A nanobody against a rhodanese domain

A tyrosine on one of the target's helices sits where all three binding loops of the starting nanobody meet. The target is a rhodanese domain-containing protein from Erysipelotrichaceae. Every structure and binding change here is a computer prediction rather than a laboratory observation.

The target sequence is: MDNTYKTYDTDKLVEQAQRAGTPIVDVRPKEMYAEGHIPGAVNIPLADMETADVKPGSVLYCMTGYHAGLAEEVLHKRGIRATDIGGMDFYHGPVEK

The starting nanobody is: EVQLVESGGGVVQPGGSLRLSCAASGFTFDDYMMAWYRQAAGIERELIASIEDSGKKKYVDSVKGRFTISRDNSENTMYLQMNSLRAEDTGLYYCARLDPDDPDKRYWGQGTLVTVSS

Structure prediction before any mutation:
Amino acid sequence: MDNTYKTYDTDKLVEQAQRAGTPIVDVRPKEMYAEGHIPGAVNIPLADMETADVKPGSVLYCMTGYHAGLAEEVLHKRGIRATDIGGMDFYHGPVEK
Amino acid sequence: EVQLVESGGGVVQPGGSLRLSCAASGFTFDDYMMAWYRQAAGIERELIASIEDSGKKKYVDSVKGRFTISRDNSENTMYLQMNSLRAEDTGLYYCARLDPDDPDKRYWGQGTLVTVSS
């Protein structure tokens, strides 16, 4: 087993966040957010993460988890706790526009 | 021209193993994130595993501990080792060259069929 991997249970983590009122942040460009996003998610694109007001404890997603992971790193350097939970490619729940 | 050719699919019993290969050509393989998607009958393709150019790997949780993605950059080939196969793993498996933000810029192979049945 390779020790340098991440697994996503994006559906479960989204459900948990929605139940708990945990902020869900879509880090994709605003055009992709507008085309469809996880219900209740707010859009804070990766490009804005150096300065954006992100609530501690937020969960982050993109398409594949790649850019959500980068956003997580930026926020951690700012002292803001946030968690990459994957992306739309791992998500099978409802989508809102 | 980007070409991705999958092989290694077949019919296997539950609990069995298969190894899928994806031979890539027409681009600098080392520079790209690659992935395996699966499409079961009646549903959309789903991402099951990806591997970055750095070697960092990601999986959907349902295949954790059973599937291993890997790449051999010297042979321009990506692999998926599938162990402990279950009936729900049945589907058409696609190799993809990813764009992490733009799904319209993903390139797909033809797919290789995996059937898990007793």

Numbering runs sequentially along each chain, without an antibody scheme. That tyrosine is target Y66, and the binder surrounds it with M33 from CDR1, E52 from CDR2 and P100 from CDR3.

D99E, in CDR3: keep or toss, as far as binding goes? Either, since predicted binding is unaffected. Neither aspartate nor the longer glutamate holds a steady contact with the target. Binder L47, in the framework, gains a backbone hydrogen bond to target D89 without evident benefit, and we stay with the starting design.

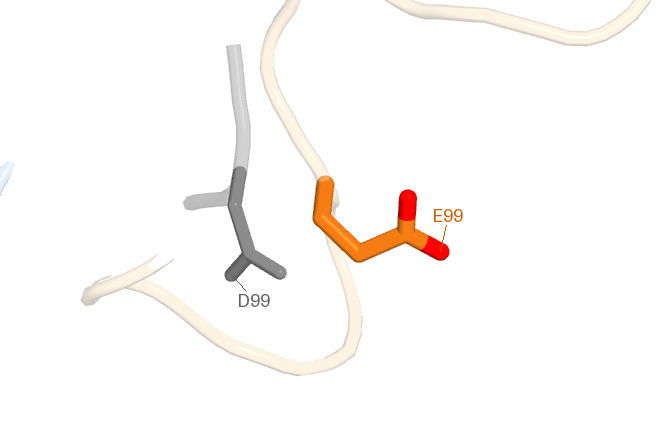
D99E, with the old side chain gray and the new one orange; target residues, blue in these close-ups, are too distant to appear here. Dashes in these pictures mark polar contacts in a single prediction; the description keeps to bonds found in a majority of the models.

Can you say whether L98Y, also in CDR3, raises binding? It doesn't; it lowers predicted binding. The leucine only grazes target T64, and the tyrosine mutant cannot be placed reliably on the target. There may be too little room for a ring, but that is an inference.

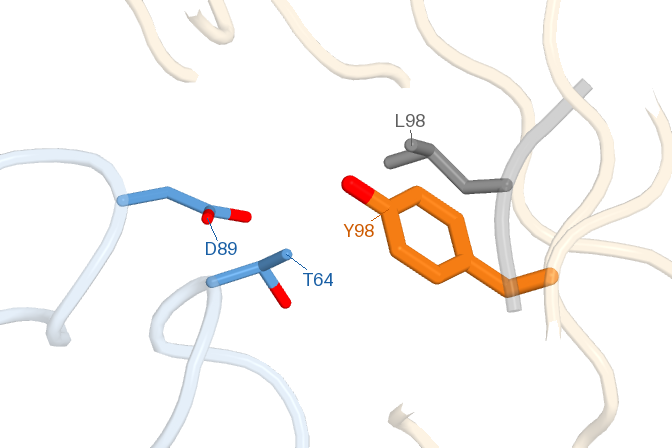
L98Y, with target T64 and D89.

Will P100Q+R106Y let CDR3 engage the target more strongly? No, less strongly, by prediction. Binder P100 rests against target Y66 and H67, while binder R106 forms a salt bridge with target D89. With both replaced, no dependable arrangement emerges, and this pair alone cannot tell us which mutation is responsible.

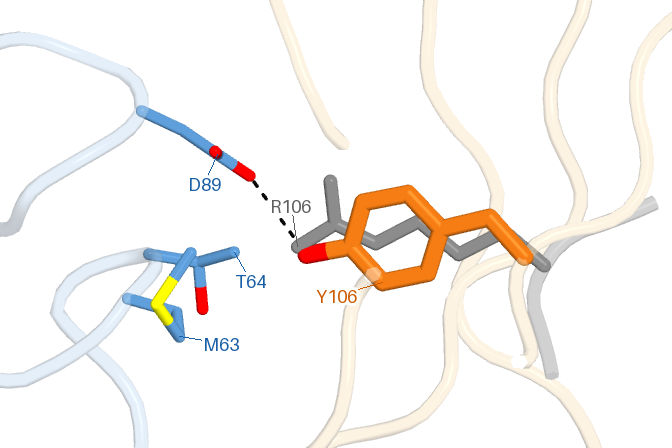
R106Y, with target M63, T64 and D89.

Do we keep or toss P100M+D101F? Toss; computed binding worsens. Besides removing the proline, this mutant gives up binder D101, which lies against target H67 and hydrogen-bonds to it. Two hydrophobic side chains might seem suited to the nearby target rings, but the complex is too uncertain to show where they go.

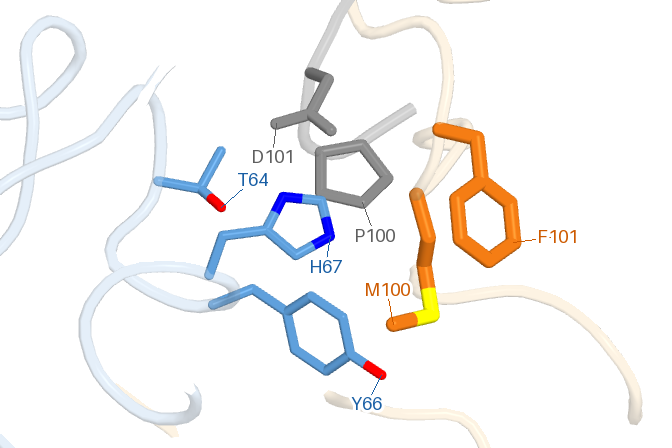
P100M+D101F laid onto the earlier design's pose, with target T64, Y66 and H67.

Would you say P100S+D101S raises binding? It doesn't; binding is predicted to fall. The same two residues facing target Y66 and H67 now become small and polar, and again the binder finds no convincing position. Bulk alone therefore seems unlikely to explain both results. The starting design remains the best design so far.

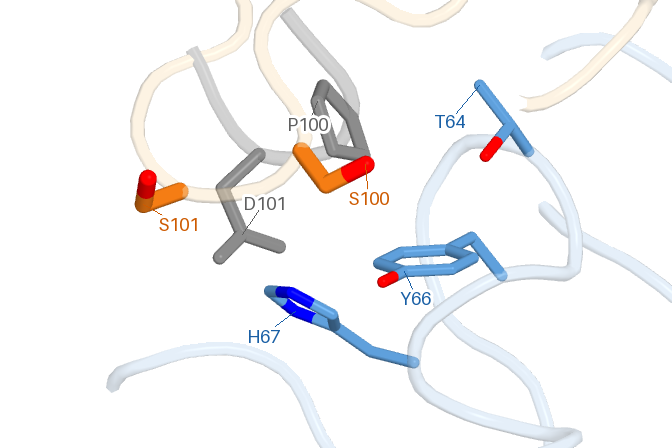
P100S+D101S, with target T64, Y66 and H67.

Will M33L+P100E let the binder hold the target more strongly? Yes, more strongly in the prediction, and both mutations are carried forward. In CDR1, leucine leans on target Y66 as methionine does. Binder E100 preserves the proline's contacts with target Y66 and H67, and also reaches target T64, touching it and forming a hydrogen bond. Binder D101 lets go of target H67, while binder L47 gains the backbone bond to target D89. Glutamate plausibly suits this spot by offering a carbon stem for packing and a tip that accepts hydrogen bonds, though neither mutation can take the credit alone.

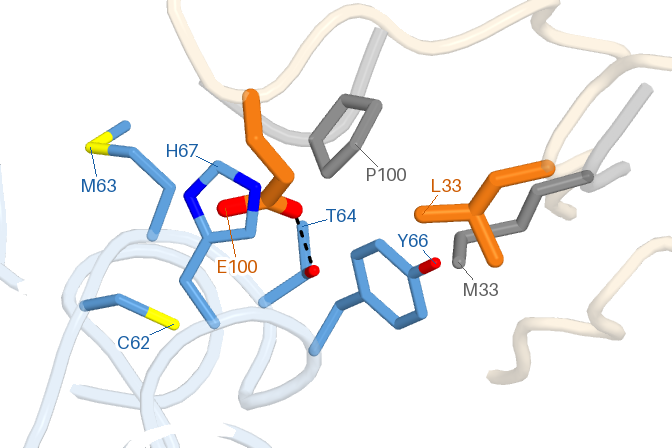
M33L+P100E, with target C62, M63, T64, Y66 and H67.

R106Y by itself: keep or toss? Either; modelled binding is about the same, so the arginine stays. Its salt bridge to target D89 gives way to glancing contact with target M63, T64 and D89, and binder P103 settles against target M63. The bridge appears dispensable. That casts suspicion on P100Q in the earlier pair, although the surrounding design has since changed.

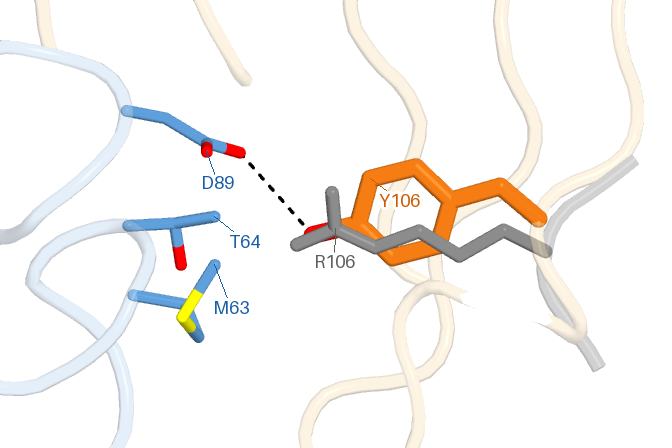
R106Y, with target M63, T64 and D89.

Can you say whether K58R, in CDR2, raises binding? It does, by a large predicted margin, giving a new best design so far. The lysine lies against target Y8 and hydrogen-bonds to the backbone of target G65. Arginine instead hydrogen-bonds to target Y8 and spreads across target Y8, G65 and Y66. Its flat guanidinium group can both pack and donate hydrogen bonds, which probably suits a site flanked by tyrosines. The gain comes despite the nearby positive charge of target K6 and the loss of binder L47's backbone bond.

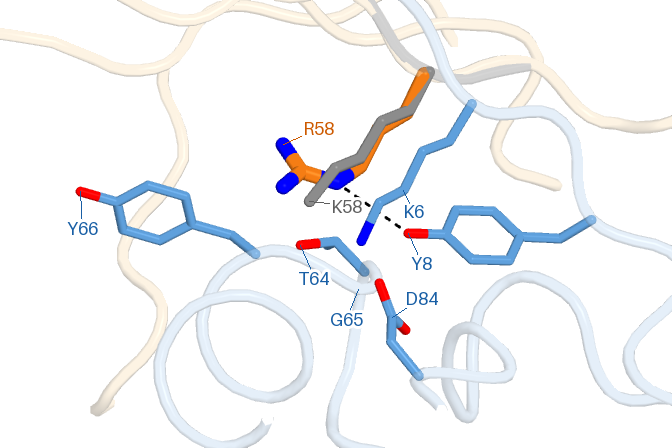
K58R, with target K6, Y8, G65 and Y66 among its neighbours.

Will R58Q+P103W let the binder engage more strongly? No, far less strongly, according to the calculation. This removes the arginine between the target tyrosines, along with a CDR3 proline that sits against target M32. The resulting placement is unreliable, so we cannot divide the loss between the two mutations.

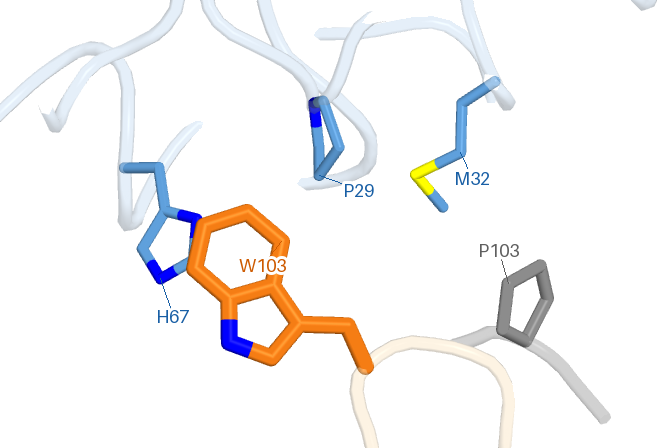
P103W laid onto the earlier design's pose, with target P29, M32 and H67.

Is D104S, in CDR3, one to keep or toss? Keep; predicted binding improves, and serine joins the best design so far. Neither residue has a lasting contact with the target. Binder L47 regains its backbone bond to target D89, but that bond also appears with D99E to no advantage, so the contacts leave this gain unexplained.

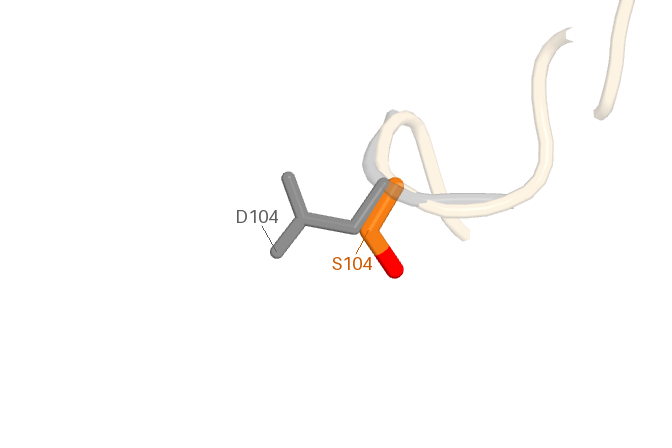
D104S, with no target residue near enough to draw.

Would you say E100W raises binding? It doesn't; it sharply lowers computed binding. Tryptophan still meets target Y66 and makes a hydrogen bond involving backbone with target H67, but the glutamate's bond and packing with target T64 disappear. New contacts from binder E46, P103 and S104 to target H92, H67 and M32, respectively, do not compensate. This suggests that a polar fit to the threonine matters more than a large aromatic surface.

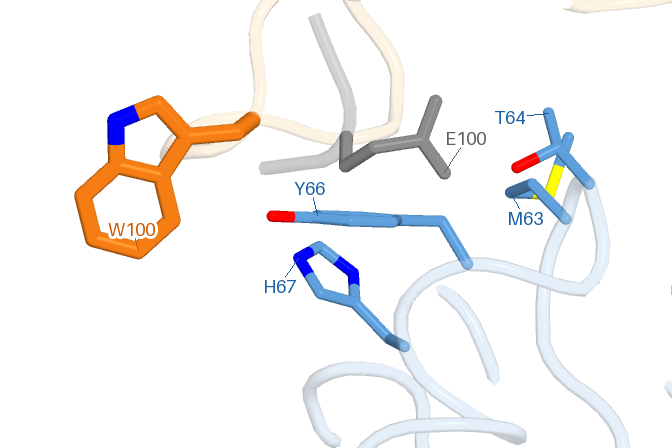
E100W, with target M63, T64, Y66 and H67.

Will R58W give the binder a stronger hold? No, the expected hold is much weaker. Arginine's contacts with target Y8, G65 and Y66 are exchanged for a complex with no trustworthy geometry. Tryptophan is flat too, so flatness alone is apparently insufficient.

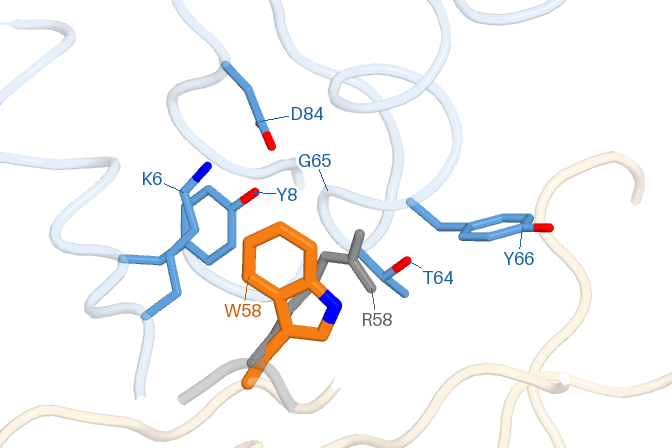
R58W, with target K6, Y8, G65 and Y66 among the residues shown.

S54G, in CDR2: keep or toss? Either; predicted binding hardly moves, and serine stays. Its backbone hydrogen-bonds to the backbone of target D2, whereas glycine makes no persistent contact. This bond near the end of the target chain seems to contribute little.

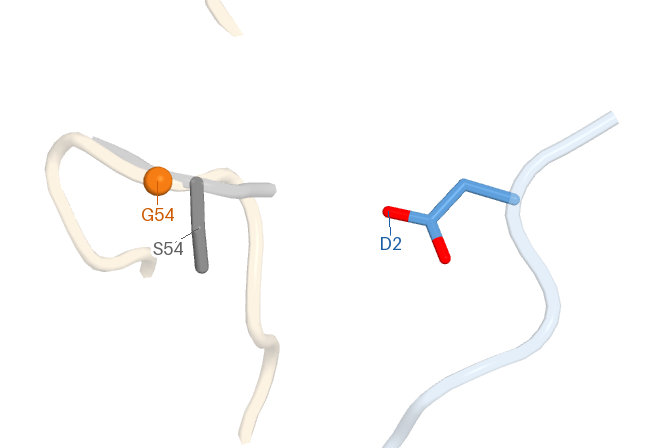
S54G, with target D2.

Can you say whether G55R+K57L, both in CDR2, raises binding? It doesn't; modelled binding drops steeply. Binder G55 merely brushes target M1, D2 and T4, and arginine there gains a hydrogen bond involving backbone with target T4. Leucine keeps the lysine's backbone bonds to target T4 and K6 and its packing against target Y5. Binder K56 even sheds a close approach to the like-charged target K6. These contacts do not explain the loss, and neither mutation is tested alone.

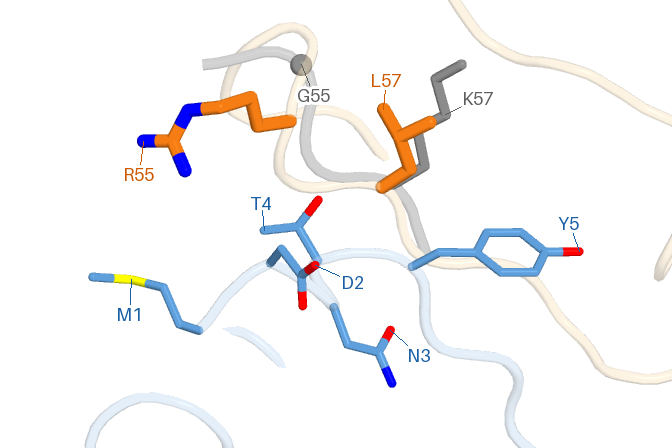
G55R+K57L, with target M1 through Y5.

Will S54N let the binder engage more strongly? No, about as strongly in the prediction, so serine is retained. The backbone bond to target D2 vanishes, as it does with glycine, and asparagine finds no regular partner. A new hydrogen bond from binder E46 to target H92 brings no net gain.

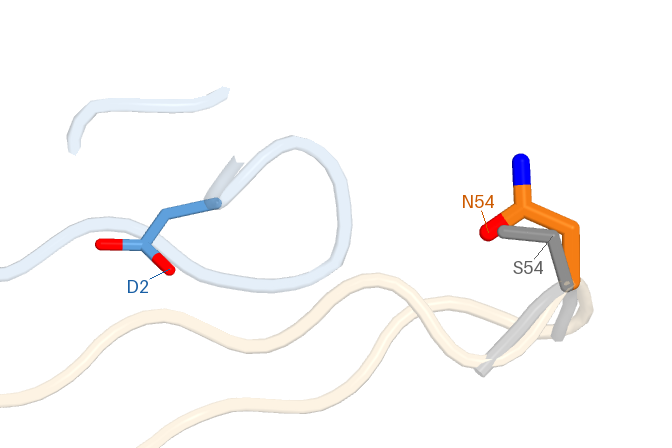
S54N, with target D2.

And R58L, keep or toss? Toss; predicted binding worsens greatly. A leucine side chain cannot supply arginine's hydrogen bond to target Y8, and the mutant's position on the target is left uncertain. Taken with lysine, tryptophan and the paired glutamine, it suggests that this site favors arginine's combination of reach, shape and hydrogen bonding.

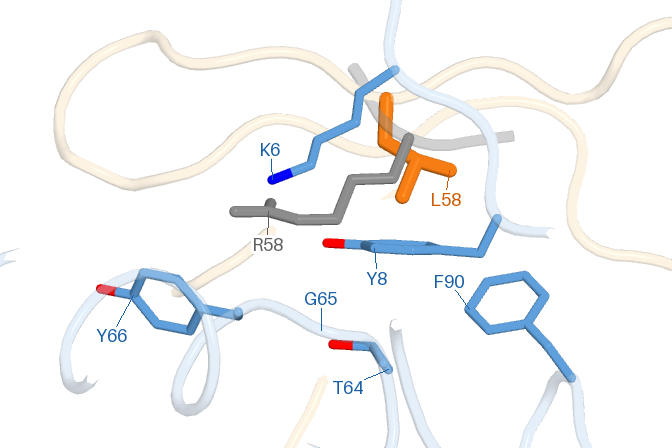
R58L, with target Y8, G65, Y66 and F90 among its neighbours.

The best design overall carries M33L+K58R+P100E+D104S. It is predicted to bind far better than the start, with a confidently modelled interface.

Its sequence is: EVQLVESGGGVVQPGGSLRLSCAASGFTFDDYLMAWYRQAAGIERELIASIEDSGKKRYVDSVKGRFTISRDNSENTMYLQMNSLRAEDTGLYYCARLDEDDPSKRYWGQGTLVTVSS

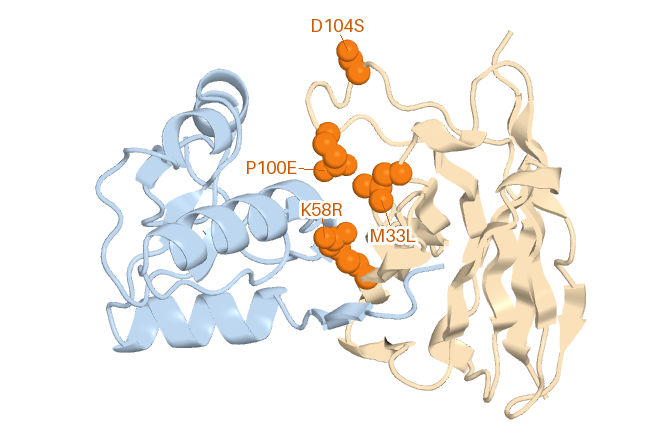
The whole final complex, with the target pale blue, the binder pale orange and the side chains that differ from the start as orange spheres.

So what does this target want from a binder? The predictions most clearly favor arginine at binder position 58, against target Y8, G65 and Y66, and glutamate at 100, bonding to target T64 beside Y66 and H67. They also favor serine over aspartate at binder 104, for unclear reasons, and accept leucine at 33 against target Y66. Around these, binder K57, Y59 and D61 pair their backbones with the target's T4 to Y8 stretch, while binder Y37, L47 and V60 cover target D89 and F90, although their individual contributions are untested. Binder positions 54 and 106 tolerate the single substitutions tried. The predictions argue against leucine or tryptophan at 58, tryptophan at 100, tyrosine at 98, and the pairs P100Q+R106Y, P100M+D101F, P100S+D101S, R58Q+P103W and G55R+K57L. Though the site is rich in aromatic rings, its favored partners at 58 and 100 are polar side chains that can both pack and hydrogen-bond.